Biochemist: This site on a Uma2 family endonuclease from Planctomycetia mixes an exposed strand edge and hydrophobic side chains with both acidic and basic patches. How does a 70-residue minibinder satisfy them all?

The target sequence: MPTKTKPRLTTADELFEQPADGYRYELVAGELRMMSPAGGRHGRIAYRIAQILGNHVDANQLGVVFAAETGFKIEEDPDTVLAPDVAFITQNRYEQIEDDTAYLPIPPDFVGEVTSPSDRFSRVESKAFAWLDAGVKLVLLVDPQTETIHAYRSRNNINVYQSSETIDCSDAVAGWNLDANKVFKS

The starting binder: MLSSVTYRMPAAAGGDPEVQDMLRRQAEFHERIARRLGLDDNYYVEVEVEPDDDDGDHLVIRSRLFRREQ

A model of the two together, with the target as the first chain:
């Protein structure tokens, strides 16, 4: 016989105030998830994606690219804050953000996620769908073990690319075509 | 429930010392939440360490903070 109608859960502000302890954190519907730091290959590939994207975005003044561990608050009450490996927001949408010193209060237009050897496919795919449900136009799931990139645009539109292929990302990042081999090249 | 913290680790890496360290870290988070909420000693934490429902090669370490009823 509950006398309360809504449980209190962890908020984005409470997560933001968490002292740094060497772990990565995400908040999913008010429940905190801790994750260990990523490995070196993961970091190298995440940087490569950000570099390639950033060069294109900056050259065309399209908006802002974000590195790993930038928090995006994509749902409220209960709060969801996700931290992608790479993200992009168009200039017009970014200019509408009043405070960029906290978690960003809108979903990005593009997300890149590098998978780890220990990741379950179902969990990685669920995170991609969470991004899409929030309004992200394109999620690239980058698998270093198979050297493949899975482009998620909707639950019914998922394409797998080999490292020899070029991905047309222009629906999320104007004029951007990604040569997959450049992502995996050390 | 006032807060919930979950961590997933490989079962091979999850010996007793590693699990206890993670539980301690989760407890520290809950203690900070309890302090912010002014609970003093009026709270308790429930812990679960179980195999991952989707992947038996991993453990899920979860703790949850509750307000103690008077």
């Amino acid at each position: 016989m509950p006398t309360k109608t809504k449980p209190r859960l962890t908020t984005a502000d409470e997560l933001f105030e968490q002292p740094a302890d060497g772990y990565r954190y995400e908040l999913v519907a008010g429940e905190l998830r801790m994750m260990s730091p990523a490995g070196g290959r993961h970091g190298r590939i995440a940087y490569r994606i950000a570099q390639i994207l950033g060069n294109h975005v900056d050259a065309n003044q399209l908006g802002v690219v974000f590195a790993a561990e930038t928090g995006f608050k994509i749902e409220e009450d209960p709060d969801t804050v996700l931290a992608p490996d790479v993200a992009f927001i168009t200039q017009n949408r970014y200019e509408q953000i009043e405070d960029d010193t906290a978690y960003l209060p809108i979903p990005p237009d593009f997300v890149g996620e590098v998978t780890s050897p220990s990741d379950r496919f179902s969990r990685v795919e669920s995170k991609a769908f969470a991004w899409l449900d929030a309004g992200v136009k394109l999620v690239l799931l980058v698998d270093p073990q198979t050297e493949t990139i899975h482009a998620y645009r909707s639950r019914n539109n998922i394409n797998v690319y080999q490292s020899s292929e070029t991905i047309d990302c222009s629906d999320a990042v104007a004029g951007w075509n990604l040569d997959a081999n450049k992502v995996f090249k050390s | 429930m006032l807060s919930s913290v979950t961590y997933r680790m490989p079962a091979a890496a999850g010996g007793d010392p590693e699990v206890q360290d993670m539980l301690r870290r989760q407890a520290e988070f809950h203690e900070r939440i309890a302090r912010r909420l002014g609970l003093d000693d009026n709270y308790y934490v429930e812990v679960e360490v179980e195999p991952d429902d989707d992947d038996g090669d991993h453990l899920v370490i979860r703790s949850r903070l509750f307000r103690r009823e008077q």

Structural biologist: The structures here are predicted, and every outcome is computed from them rather than measured. Initially, the binder's first strand pairs with the backbone of target L32 and M34, while its helix lies across target E14, Q18 and Y23.

Biochemist: What does T6M do in that first strand?

Structural biologist: It is predicted to improve binding, and this design becomes the parent. Methionine keeps threonine's backbone hydrogen bonds to target L32 and M34 and adds packing against target E31 and R33, probably because its longer side chain reaches their aliphatic stems. Binder R62 also gains a salt bridge to target E31.

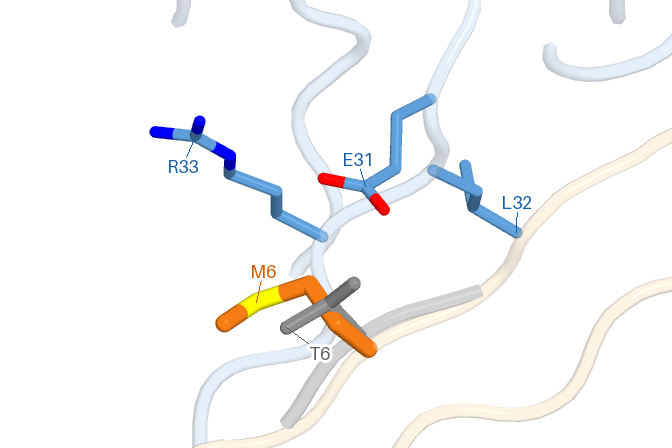
T6M beside target E31, L32 and R33, with the old side chain gray, the new one orange and target residues blue. Throughout, dashed lines are the polar contacts of just the one model drawn; the text counts only contacts that most of the models share.

Biochemist: And F29I with L37I, in the helix?

Structural biologist: The pair scores above the parent and is carried forward. Position 29 trades target T10 and L32 for Q18 and Y25, where a compact hydrophobic side chain may fit better. Position 37 still rests against target R8.

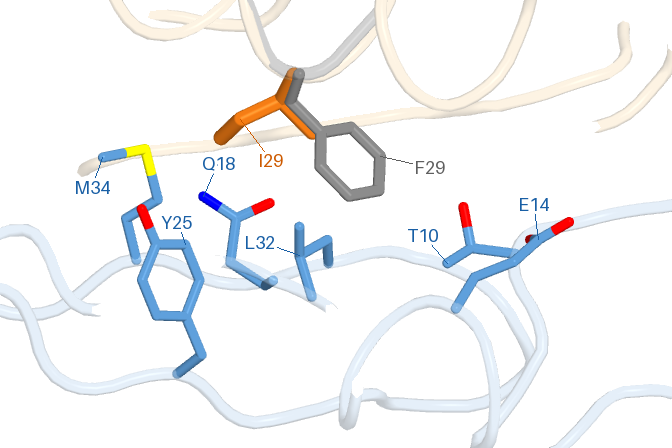
F29I with target T10, E14, Q18, Y25, L32 and M34.

Biochemist: What about Y7F, R8E, R25K and H58E?

Structural biologist: Together they are predicted to be advantageous, so all are kept. Binder R8 hydrogen-bonded to the target S118 backbone but sat near the positive target R123; glutamate turns that likely repulsion into a salt bridge. F7 retains only target M34, K25 adds target D21 and M34 to its Y23 contact, and position 58 moves from target S118 to R120. The charge reversal is a plausible contributor, though it is not isolated.

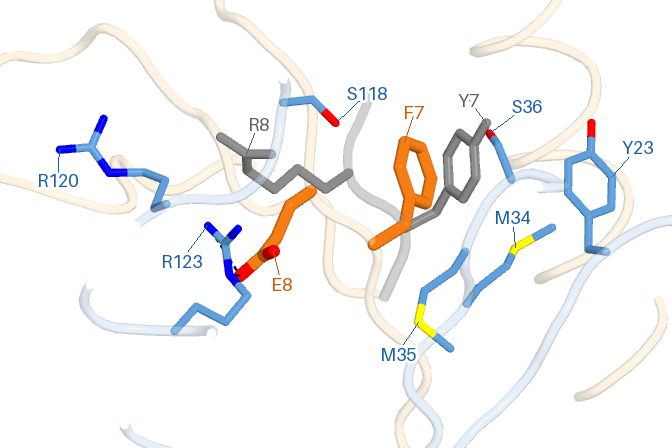
Y7F and R8E with target Y23, M34, M35, S36, S118, R120 and R123.

Biochemist: How do M1D, S4I, D21M and M22D fare?

Structural biologist: They score far below the parent, with no reliable placement of the binder. In the parent, M1 pairs with the target R8 backbone, S4 and D21 hydrogen-bond to target E31 and Y23 respectively, and M22 lies against target Y23 and M34. Removing polar partners while putting charge on a hydrophobic patch could explain the drop.

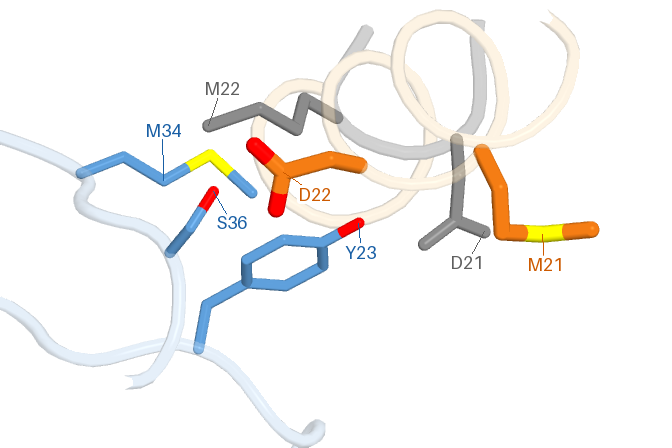
M22D and D21M, laid onto the parent's pose, with target Y23, M34 and S36.

Biochemist: Suppose we take S3A, M6V, E8F and K25R.

Structural biologist: That set is predicted to impair binding. The binder shifts, and positions 3, 6 and 8 have no stable contact, which costs the strand pairing at 6 and the salt bridge to target R123. R25 keeps lysine's partners, so the strand substitutions seem the likelier cause.

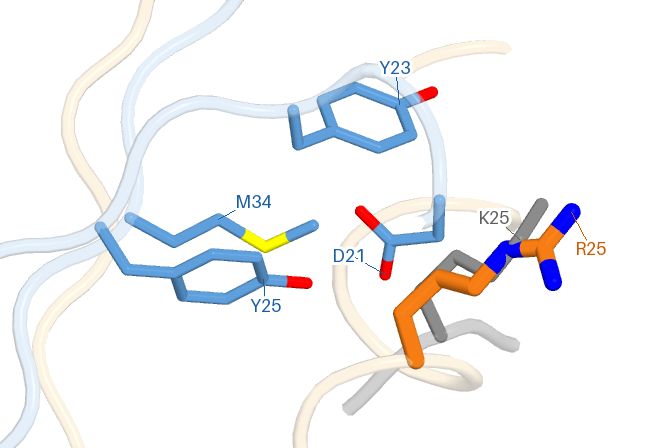
K25R with target D21, Y23, Y25 and M34.

Biochemist: And Q26W alone, in the helix?

Structural biologist: It is predicted to be severely damaging. Glutamine only grazes target M34, yet with tryptophan no convincing complex emerges. Perhaps the indole has no room between helix and target.

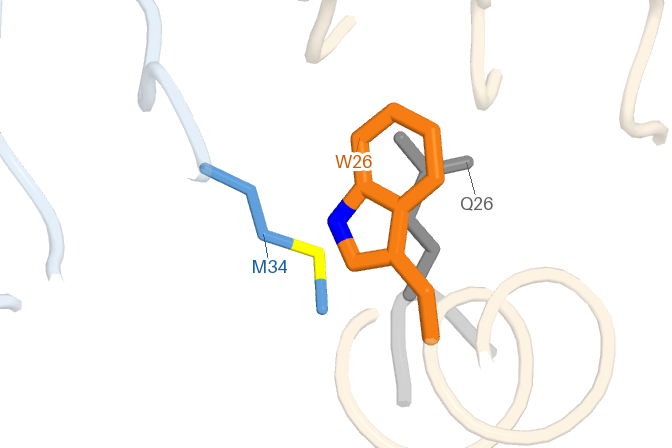
Q26W, laid onto the parent's pose, beside target M34.

Biochemist: What happens with S4A, K25R, I29F and R36K?

Structural biologist: This design scores far below the parent. The binder moves, and position 4 loses its bonds to target E31 and L32. K36 keeps the salt bridge to target E17 but loses the one to E14. R25 holds the same partners and F29 spreads over target T10, L15, Q18 and L32, but that extra packing apparently cannot compensate.

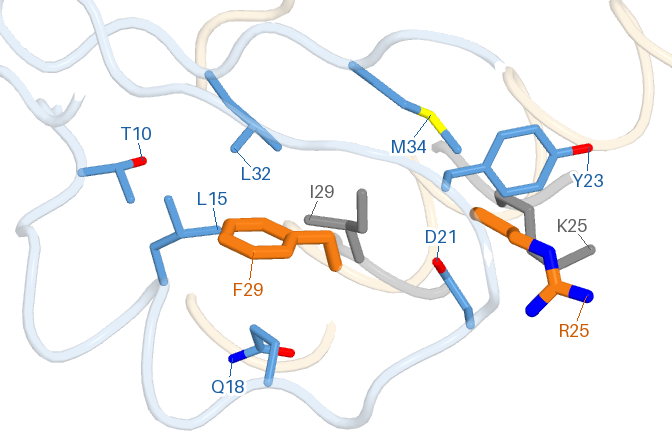
I29F and K25R with target T10, L15, Q18, D21, Y23, L32 and M34.

Biochemist: And E8R, I29L, R32I and E58V?

Structural biologist: They are predicted to impair binding greatly, leaving the binder's position uncertain. The substitutions remove acids from beside target R120 and R123 and restore a positive charge there. Isoleucine also cannot make binder R32's hydrogen bond to target Q18. Leucine's effect at 29 cannot be separated from these.

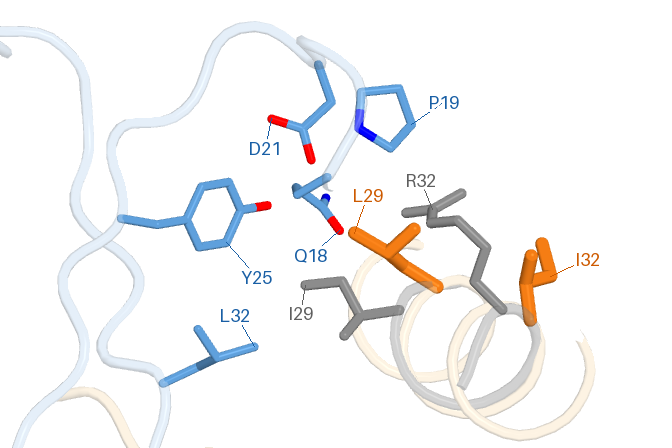
I29L and R32I, laid onto the parent's pose, with target Q18, P19, D21, Y25 and L32.

Biochemist: What of M6Y, Q26D, I29H and I33Y?

Structural biologist: The combination is predicted to be very damaging, and yields no trustworthy arrangement. Rings replace the side chains packed against target E31 and R33 and against Q18 and Y25. Positions 26 and 33, previously in only light contact, gain charge and bulk respectively. Crowding or poorly satisfied polar groups may be responsible.

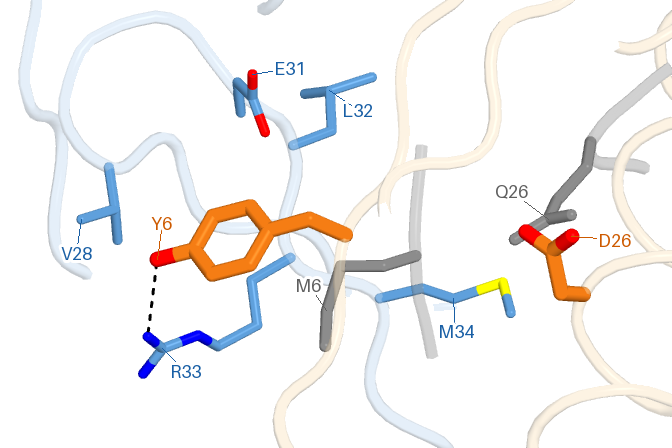
M6Y and Q26D with target V28, E31, L32, R33 and M34.

Biochemist: How about S4D, V5R, M6K and E18F?

Structural biologist: The result scores below the parent. Positions 4 to 6, now all charged, lose their hold on target E31 to M34 as the binder shifts. D4 would face target E31 and K6 target R33, so repulsion is plausible. In the helix, F18 swaps a hydrogen bond to target S36 for packing against S36 and Y23.

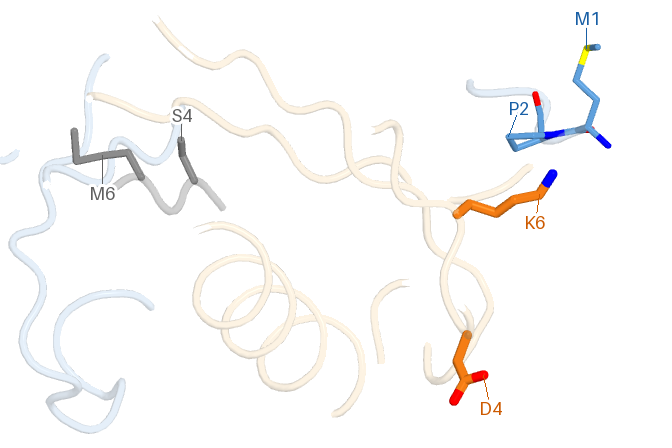
M6K and S4D, with the old binder laid onto the new pose, and target M1 and P2.

Biochemist: And R62K, in the third strand?

Structural biologist: It is predicted to be tolerated, scoring about level, and the parent stays. Lysine still touches target E31 but loses the salt bridge and approaches the positive target R33. The binder shifts and loses hydrogen bonds near its N-terminus, so the contacts do not readily explain the tie.

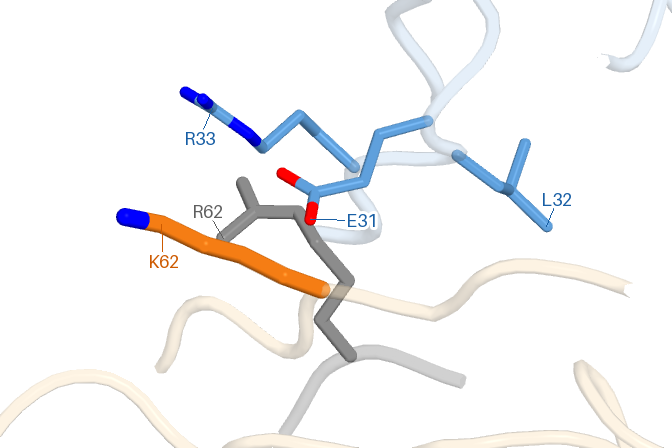
R62K, with the old binder laid onto the new pose, and target E31, L32 and R33.

Biochemist: What do S3A, G14A, D54E and E58Y give?

Structural biologist: They are predicted to improve binding, making a new parent. Y58 still lies against target R120 and adds hydrogen bonds to the backbone of target S118 and D119. Binder E8 gains a salt bridge to target R120, and binder D52 switches there from R123. Position 3 remains peripheral and loop positions 14 and 54 make no lasting contact, so tyrosine is the likeliest contributor, though it is not tested alone.

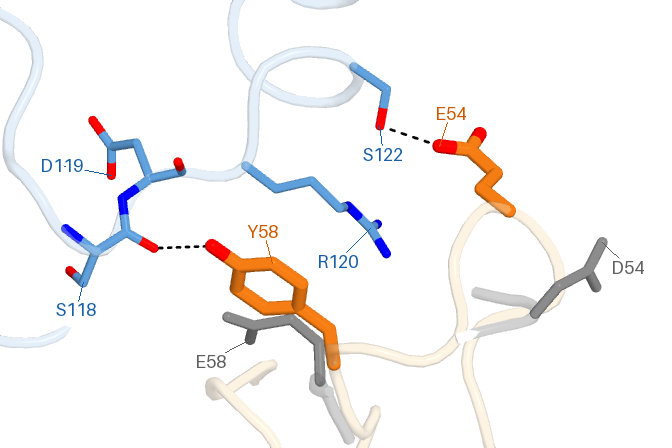
E58Y and D54E with target S118, D119, R120 and S122.

Biochemist: And A3P, in the first strand?

Structural biologist: Proline scores far below the parent. It packs against target P7 and R8, where alanine hardly made contact, but binder L2 loses its backbone hydrogen bond to target R8. The ring probably distorts the start of the strand.

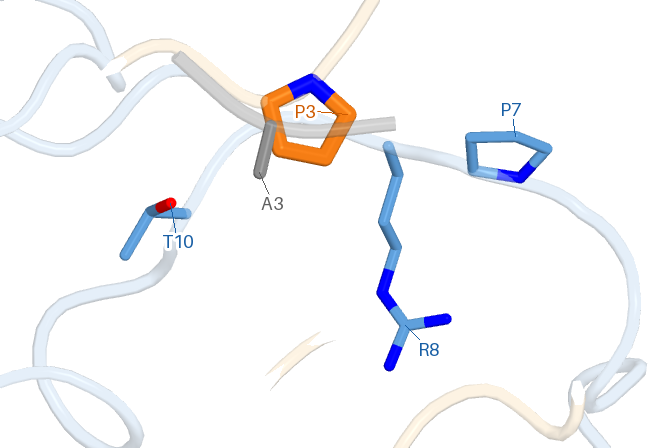
A3P with target P7, R8 and T10.

Biochemist: What about I37L?

Structural biologist: It is predicted to be neutral, and isoleucine stays. Both isomers rest against target R8, which hints that the earlier paired gain owed more to position 29.

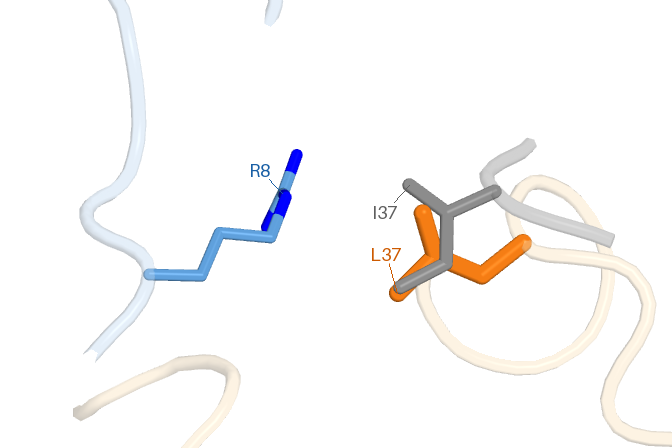
I37L beside target R8.

Biochemist: And S4R, M22W, K25N and I29V?

Structural biologist: These are predicted to be highly damaging, with no dependable binding mode. Arginine replaces the small hydrogen-bond partner of target E31, tryptophan may crowd target Y23 and M34, and the shorter residues at 25 and 29 may fall short of target Y23 and Y25. No single cause can be assigned.

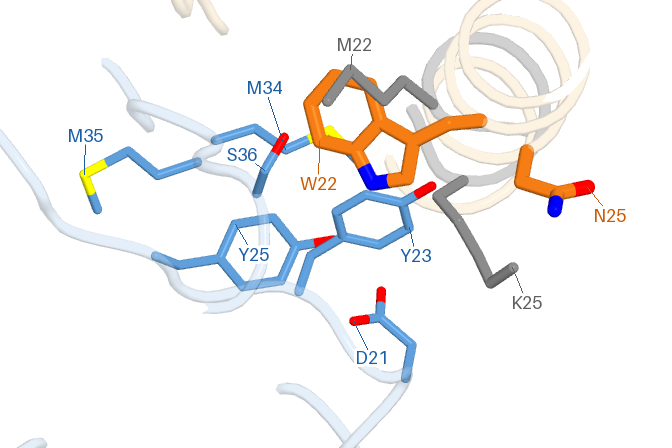
M22W and K25N, laid onto the parent's pose, with target D21, Y23, Y25, M34, M35 and S36.

Biochemist: Which design is best overall?

Structural biologist: The one made with S3A, G14A, D54E and E58Y. It scores far above the start, with a confidently predicted interface.

Its sequence: MLASVMFEMPAAAAGDPEVQDMLRKQAEIHERIARRIGLDDNYYVEVEVEPDDEDGDYLVIRSRLFRREQ

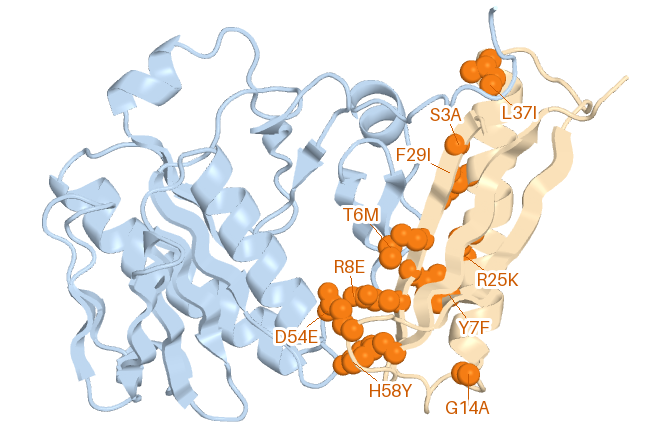
The final complex, with the target pale blue, the binder pale orange and side chains that differ from the start as orange spheres.

Biochemist: So what does this target want?

Structural biologist: The predictions favor an intact first strand paired with target R8, L32 and M34, with serine at binder position 4 and methionine at 6 beside target E31. In the helix, they favor M22 and K25 over target Y23 and M34, compact I29 against target Q18 and Y25, and arginines at 32 and 36 for target Q18, E14 and E17. Target R120 and R123 appear to suit acids such as binder E8 and D52, with Y58 reaching the neighboring backbone. Position 37 accepts leucine or isoleucine, and 62 lysine or arginine.

The clearest things to avoid are proline at 3 and tryptophan at 26. Charges along 4 to 6, an acid at 22 and a base at 8 also look unfavorable, though that evidence comes only from combined substitutions.